# Notes on a minibinder against a ubiquitin-like domain-containing protein

The target is a ubiquitin-like domain-containing protein from Cryptophyceae.

Target sequence: MTQKQYTVKFLFADATTIEQTFQLDITVLGAKQQLISSWPAAKSPAPTPDELKMIYNGKFLENIKTFQDYKVPDGTLVNMHLQPTPSQKSASANTTAAKPISEEGRCCIVS

Starting binder sequence: NNPSETEWEFEFDYYVLRLRRVGKRLLARLIDKKSGRVEEEELVSSEGELRRFMERVRSKLGISDKDFEDFLNYLYKILRYVRAN

Predicted starting complex, target first:
Amino acid sequence: MTQKQYTVKFLFADATTIEQTFQLDITVLGAKQQLISSWPAAKSPAPTPDELKMIYNGKFLENIKTFQDYKVPDGTLVNMHLQPTPSQKSASANTTAAKPISEEGRCCIVS
Amino acid sequence: NNPSETEWEFEFDYYVLRLRRVGKRLLARLIDKKSGRVEEEELVSSEGELRRFMERVRSKLGISDKDFEDFLNYLYKILRYVRAN
């Protein structure tokens, strides 16, 4: 019994690839979650779905849509691109002591 | 995989955008899918050059204004990888 699936090769900016298969009703979010659950150790840390951009046909795929919405062909190898974005950390340390400033002996050298 | 032989291909409706590694530079090509002809070609070694090439071809690729900067930033990551390795 043969079932149609999406077969996708994902290319990263560093030219490495991963392949995965997905069920035909897969959402973009579901595909990202599947990729993250088996994320390669060499690319640690695994991103969250919001930190992972998936690119097909020059479009950044939206999490709420499906591969069907983007007309991704089934039954043949499909090429896509993945861009894990670095987490933009909120300023988790709010310190008031960034750099001490002498009250006297201030040096005003402009370079 | 050998990075020195790597191409990054992006398939669009009517064109393929292909970036081929050439040493520490990228040979960028816009290829018409129907004819196979290279319609635009530039060997780029900087983000400015890559942006200029992409501005020239963006109308043919049909990338939305919103997605264009994000897509270009992805191409910058490729260029940065090539320049560093």
């Amino acid at each position: 019994m043969t079932q149609k699936q999406y077969t996708v090769k994902f290319l990263f900016a560093d030219a490495t690839t991963i392949e995965q298969t997905f069920q035909l009703d897969i959402t973009v979010l579901g595909a990202k979650q599947q990729l993250i659950s088996s994320w390669p150790a060499a690319k640690s840390p695994a991103p969250t779905p919001d930190e992972l951009k998936m690119i097909y046909n020059g479009k950044f795929l939206e999490n709420i849509k499906t591969f069907q919405d983007y007309k991704v062909p089934d039954g043949t190898l499909v090429n896509m691109h993945l861009q894990p974005t670095p987490s933009q950390k909120s300023a988790s340390a709010n310190t008031t002591a960034a750099k001490p400033i002498s009250e006297e002996g201030r040096c005003c050298i402009v370079s | 995989n050998n990075p020195s032989e790597t191409e990054w291909e992006f398939e669009f409706d009517y064109y393929v955008l292909r970036l081929r590694r050439v040493g520490k530079r990228l040979l960028a090509r816009l290829i018409d899918k129907k004819s196979g002809r290279v319609e635009e070609e530039e060997l780029v070694s900087s983000e400015g050059e890559l942006r200029r090439f992409m501005e020239r071809v963006r109308s043919k690729l049909g990338i939305s204004d919103k997605d264009f900067e994000d897509f270009l930033n992805y191409l910058y990551k490729i260029l940065r990888y090539v320049r560093a390795n």

Every structure and binding outcome here is a computed prediction, not a measurement.

1. The first swap is D13N, in a binder loop where Asp13 hydrogen-bonds to target Asn57. Against the target, the D13N form is predicted to perform worse than the starting sequence, which remains the working design. Asn13 only grazes Asn57, and binder Lys77 loses its contact with target Gln83. The two side chains are nearly the same size, so the likely difference is that a charged carboxylate accepts this hydrogen bond better than a neutral amide.

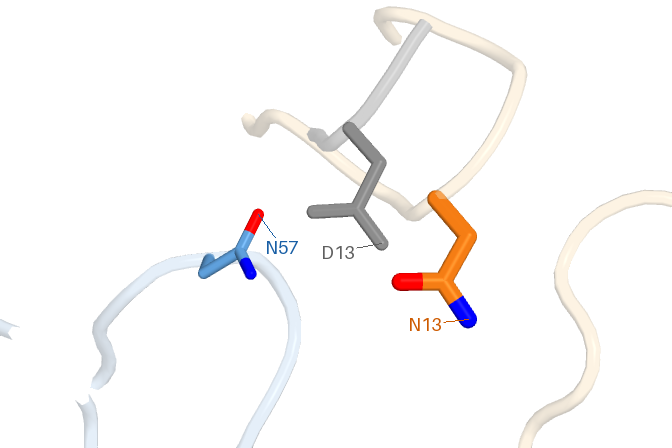
D13N beside target Asn57, with the old side chain in gray, the new one in orange and the target in blue. Only one of the repeated predictions is pictured each time, with dashes for its possible hydrogen bonds; the discussion ignores those that don't recur across predictions.

2. Y74N changes the binder's second helix. Tyr74 packs against target Ala13, Ile55, His81 and Gln83, and hydrogen-bonds to the target's His81 and Leu11 backbone. As for the outcome, the swap is predicted to hurt binding badly, and it is dropped. The variant cannot be placed reliably on the target, so it has no contacts to interpret. Asparagine is probably too short and polar to cover the surface that the ring occupies.

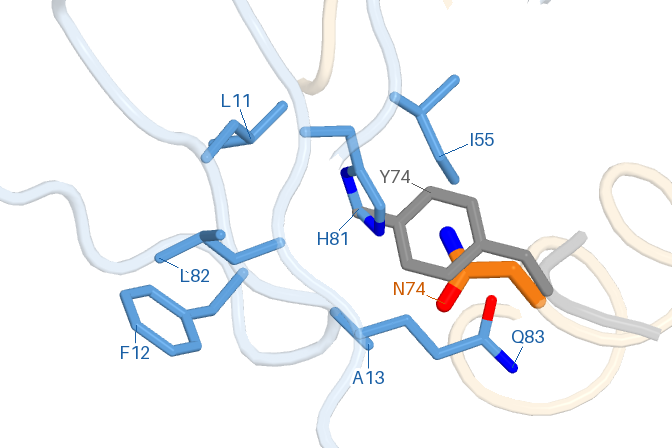
Y74N among target residues including Leu11, Ala13, Ile55, His81 and Gln83.

3. N73T alters the neighboring helix position, where binder Asn73 has no consistent contact with the target. Adding N73T should make binding weaker, by prediction, so Asn73 stays. Thr73 does not engage the target either, and the contacts leave the loss unexplained. One possibility is that threonine, which branches close to the backbone, sits poorly in a helix.

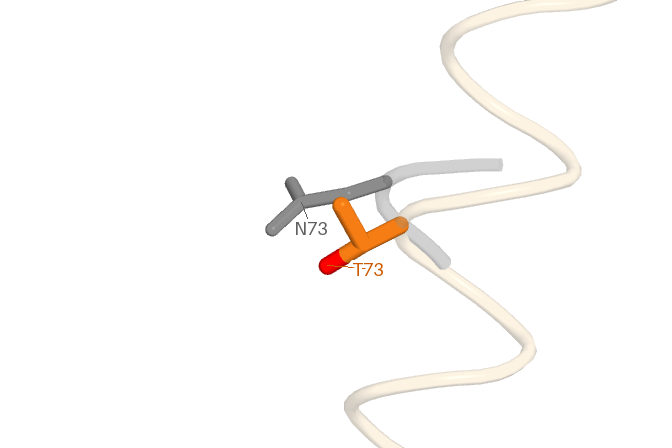
N73T, with no target residue near enough to be drawn.

4. Y74H replaces the binder tyrosine that spans target Ala13, Ile55, His81 and Gln83 and reaches the Leu11 backbone. Following this swap, the binder is expected to bind far more tightly, and the variant becomes the working design. His74 keeps the packing against Ile55 and Gln83 and forms a hydrogen bond to Gln83, giving up the other contacts. Unlike asparagine, histidine offers an aromatic ring along with its polar atoms, which may suit a site shared by a hydrocarbon side chain and an amide.

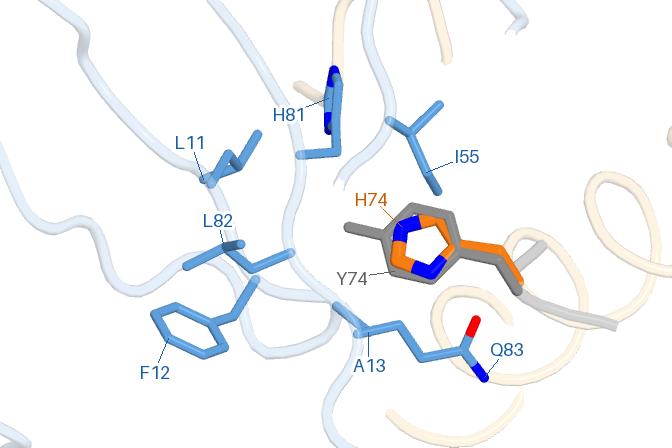
Y74H among target residues including Ala13, Ile55, His81 and Gln83.

5. I63V trims one carbon from a binder loop residue that only brushes target Gly58. The I63V form performs far worse than the working design in the prediction and is set aside. Val63 is just as marginal at Gly58, but binder Phe71 loses its packing against target Ile55 and Phe60. Ile63 may therefore act indirectly, supporting the arrangement that presents the second helix to the target.

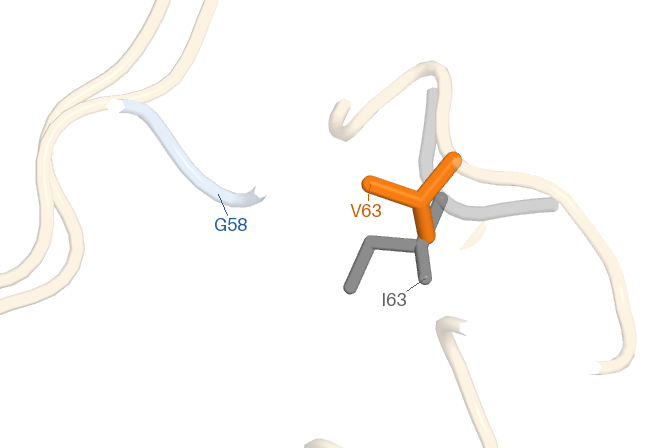
I63V near target Gly58, with the old binder laid onto the new pose.

6. F10Y adds a hydroxyl to Phe10, which lies in the binder's first strand and rests against target His81. Turning to binding, the predicted damage is large, and Phe10 is retained. No dependable bound arrangement emerges for Tyr10. The tip of the ring may lack either room or a hydrogen-bond partner for the hydroxyl, though there are no contacts to confirm this.

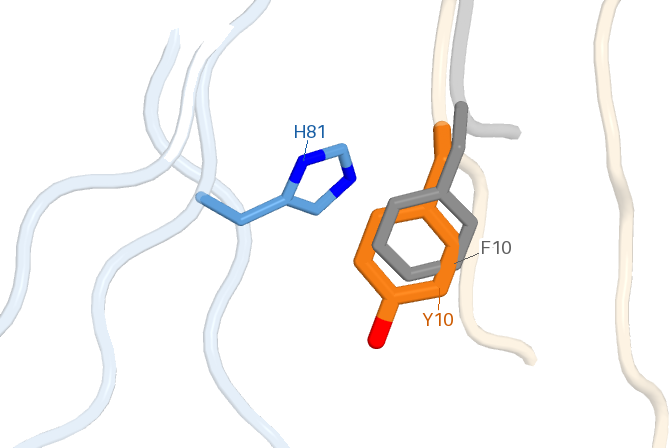
F10Y beside target His81.

7. E5G removes the side chain of binder Glu5, which sits early in the first strand and makes no lasting contact with the target. Adding E5G should give tighter predicted binding, so it joins His74 in the working design. Gly5 has no regular target partner either, and the contacts offer no explanation. Losing a negative charge or loosening the start of the strand could each contribute.

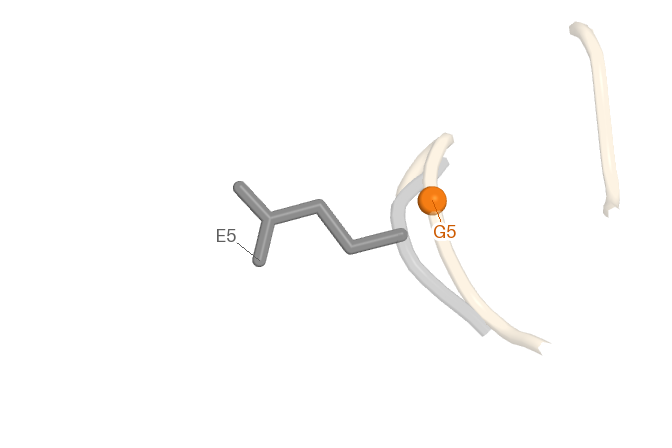
E5G, with no target residue close enough to appear.

8. This variant combines E9P with H74Y. Binder Glu9 makes a backbone hydrogen bond to target His81, while binder His74 touches target Ile55 and hydrogen-bonds to Gln83. Following both swaps, the binder is predicted to hold the target more tightly, and both are carried forward with Gly5. Pro9 keeps the backbone bond and adds packing against target Leu11 and Asn79. Tyr74 recovers its original contacts and also bonds to the backbone of target Ala13. Binder Glu11 gains hydrogen bonds to Asn79, including its backbone, while binder Trp8 trades Leu11 for His81 and binder Phe71 leaves target Phe60. Proline may stiffen the strand in a shape that fits the target. That would help explain why tyrosine now accompanies a gain after trailing histidine earlier, but neither swap is tested alone on this background, so the credit stays with the pair.

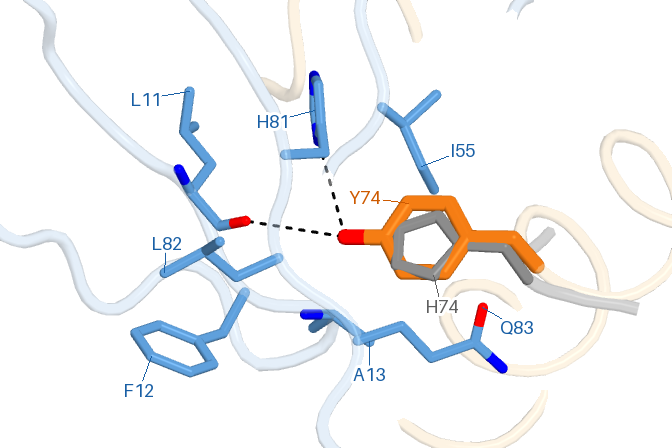
H74Y among target residues including Leu11, Ala13, Ile55, His81 and Gln83.

9. D70Y and F71L change adjacent residues of the binder's second helix. In the working design, Asp70 lies against target Phe60, and Phe71 against target Ile55 and Gly58. The doubly swapped form is computed to perform far worse and is discarded. Both new side chains settle on Phe60, so position 71 no longer covers Ile55. In the binder's first strand, Pro9 loses target Leu11 and Glu11 loses its bond to the target's Asn79 backbone. The binder appears to shift, although this variant cannot show which swap is responsible.

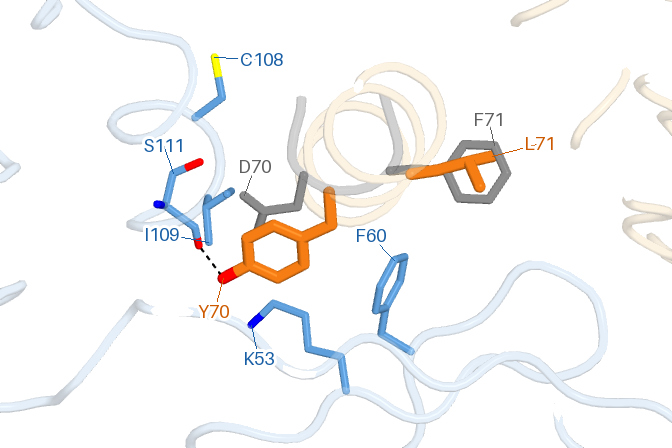
D70Y and F71L near target residues including Lys53 and Phe60, with the old binder laid onto the new pose.

10. W8M replaces a tryptophan in the binder's first strand. Trp8 packs against target Ala13, Ala15 and His81 and hydrogen-bonds to the target backbone at Phe12 and Ala13. On the question of binding, W8M is predicted to do severe harm, so Trp8 stays. Met8 still touches both alanines but loses His81 and the hydrogen bonds. Binder Pro9 also loses target Leu11, and binder Glu11 its bonds to target Asn79. A flexible thioether probably cannot replace an indole, which supplies both a broad flat face and a hydrogen-bond donor.

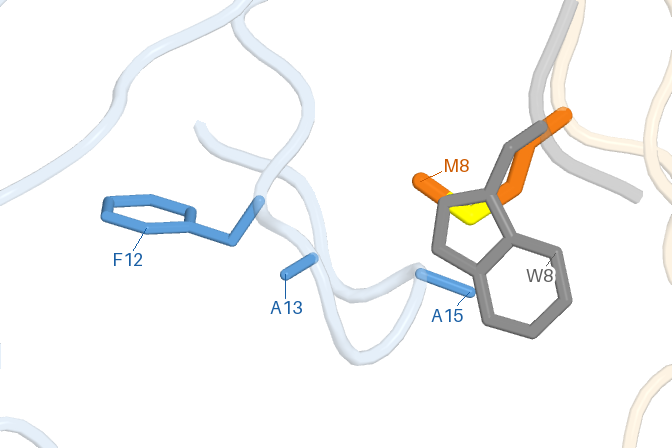
W8M beside target Phe12, Ala13 and Ala15, with the old binder laid onto the new pose.

11. F71L is now made alone, removing the binder ring that lies over target Ile55 and Gly58. Adding it should make modelled binding much weaker, and the working design is unchanged. Leu71 again moves to target Phe60. The binder's first strand also rearranges as in variant 9, with Pro9 leaving target Leu11 and Trp8 taking it up. Hydrophobicity alone seems insufficient here, and the reach and flatness of phenylalanine may help set how the binder sits.

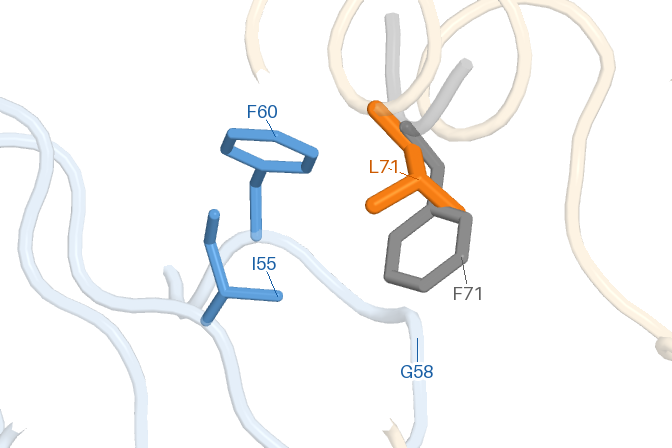
F71L beside target Ile55, Gly58 and Phe60.

12. D70Y is also made alone, at the binder aspartate that touches target Phe60. Following D70Y, the binder is expected to bind far less tightly, so Asp70 is kept. Tyr70 still meets Phe60, but binder Pro9 loses target Leu11, and binder Glu11 loses its packing and backbone bond with target Asn79. The bulky ring may push the binder out of position, and losing a negative charge near target Lys53 may add to the cost. Either half of variant 9 is thus enough for a large predicted loss.

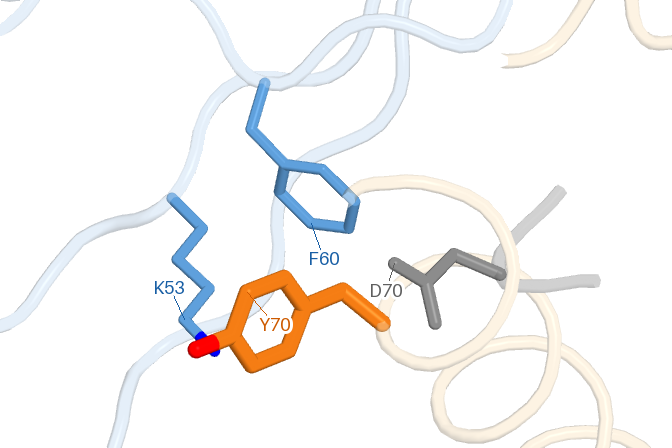
D70Y beside target Lys53 and Phe60.

13. I63V returns on a binder that now carries Gly5, Pro9 and Tyr74, with Ile63 still only skimming target Gly58. Against the target, this form is predicted to perform far worse than the working design and is not kept. Val63 has the same faint contact, while the Pro9 and Glu11 contacts lost in variant 12 disappear here too. Large losses on two backgrounds strengthen the inference that Ile63 supports the binder's shape.

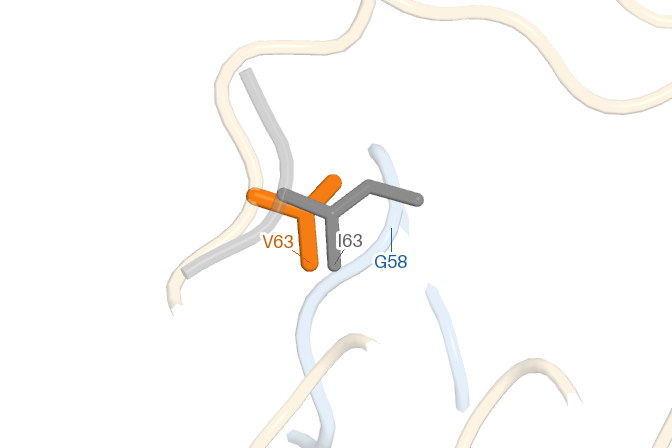
I63V beside target Gly58, with the old binder superimposed on the new pose.

14. K77Y puts an aromatic ring on the binder's second helix, where Lys77 leans on target Gln83. As for its effect, predicted binding is about unchanged, and the working design keeps Lys77. Tyr77 packs against target Ala13 instead. Binder Trp8 loses its bond to the target's Phe12 backbone, and binder Tyr74 loses those to target Leu11 and His81. The new packing may roughly offset these losses.

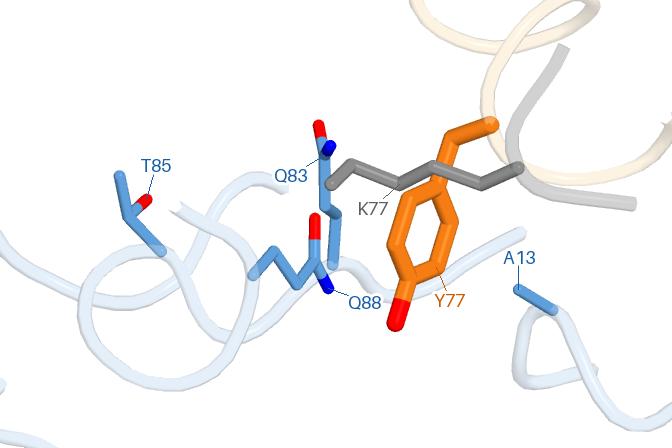
K77Y near target Ala13, Gln83, Thr85 and Gln88.

15. F12N changes the binder loop where Phe12 lies against target Asn57 and Gly58. With F12N added, predicted binding should be much weaker, and the swap is dropped. Asn12 scarcely reaches Asn57. Binder Pro9 loses target Leu11 and binder Glu11 loses its bonds to target Asn79, while binder Trp8 and Phe71 pick up target Leu11 and Phe60, respectively. Glycine leaves the target backbone exposed, and a small amide probably covers this loop poorly compared with a ring.

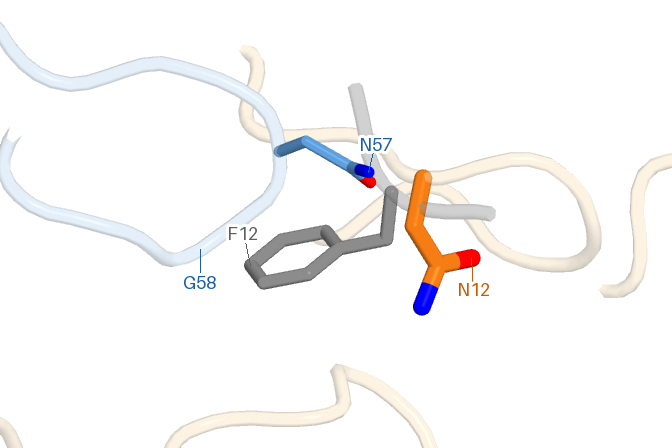
F12N beside target Asn57 and Gly58.

16. F71L is paired with N73D. Binder Phe71 contacts target Ile55 and Gly58, whereas binder Asn73 has no persistent target partner. Following these swaps, the binder is predicted to bind less tightly, and neither is adopted. Leu71 once more turns to target Phe60, binder Pro9 and Glu11 again lose contacts, and Asp73 only grazes target Gln83. The loss is smaller than with F71L alone, so Asp73 may compensate in part, though so faint a contact does not explain how.

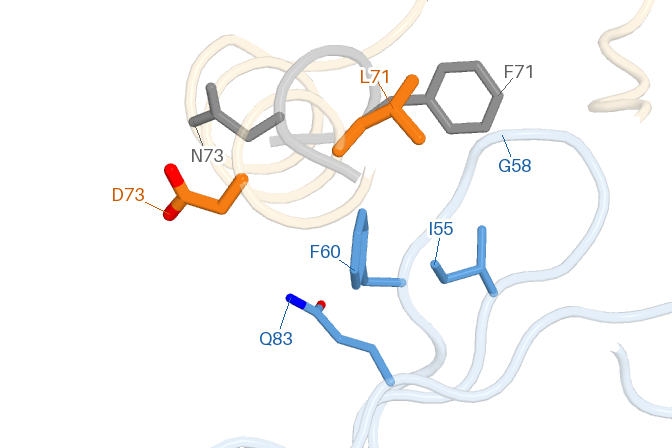
F71L and N73D near target Ile55, Gly58, Phe60 and Gln83.

17. F12H puts a smaller, polar ring in place of binder Phe12, which covers target Asn57 and Gly58. The F12H form is predicted to perform on a par with the working design, which keeps Phe12. His12 packs against Asn57 but no longer against Gly58. Read alongside F12N, this suggests that an aromatic ring against Asn57 matters more than strong hydrophobicity.

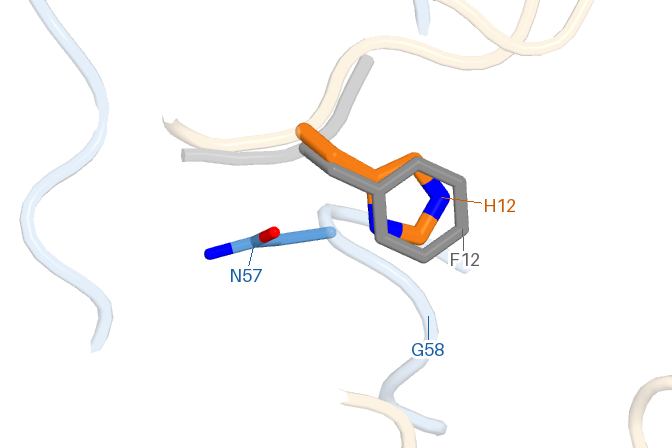
F12H beside target Asn57 and Gly58.

The best design overall is variant 8. It differs from the start by E5G and E9P, since position 74 has returned to tyrosine. It is predicted to bind far better than the starting binder, and its interface is modelled with confidence.

Final binder sequence: NNPSGTEWPFEFDYYVLRLRRVGKRLLARLIDKKSGRVEEEELVSSEGELRRFMERVRSKLGISDKDFEDFLNYLYKILRYVRAN

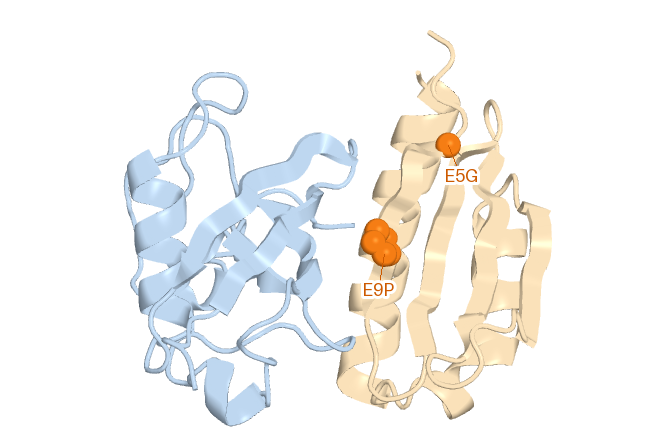
The whole final complex, with the target in pale blue, the binder in pale orange and the side chains that differ from the start as orange spheres.

Against this target, the predictions favor a binder that engages through its first strand, the following loop and its second helix together. In the strand, they favor a large ring with a hydrogen-bond donor at Trp8, facing target Phe12, Ala13 and Ala15, and a plain phenyl ring at Phe10 against target His81. Binder Pro9 packs against target Leu11 and Asn79, although its benefit is seen only together with H74Y, and binder Glu11 supplies hydrogen bonds to Asn79. Glycine is preferred to glutamate at binder position 5, for unclear reasons. In the loop, target Asn57 is best met by a ring at position 12, either phenylalanine or histidine, and a carboxylate at position 13.

On the binder's helix, the predictions favor the small, acidic Asp70 beside target Phe60 and the aromatic Phe71 over target Ile55 and Gly58. Position 74 does best with a ring that can hydrogen-bond: histidine leads on the starting background, while tyrosine accompanies Pro9 in the best design. Position 77 accepts lysine or tyrosine.

The predictions disfavor replacing the binder's rings at 8, 12, 71 or 74 with the nonaromatic side chains tried, as well as tyrosine at 10 or 70 and asparagine at 13. They also disfavor valine at 63 and threonine at 73, so a position with little target contact is not necessarily free to change.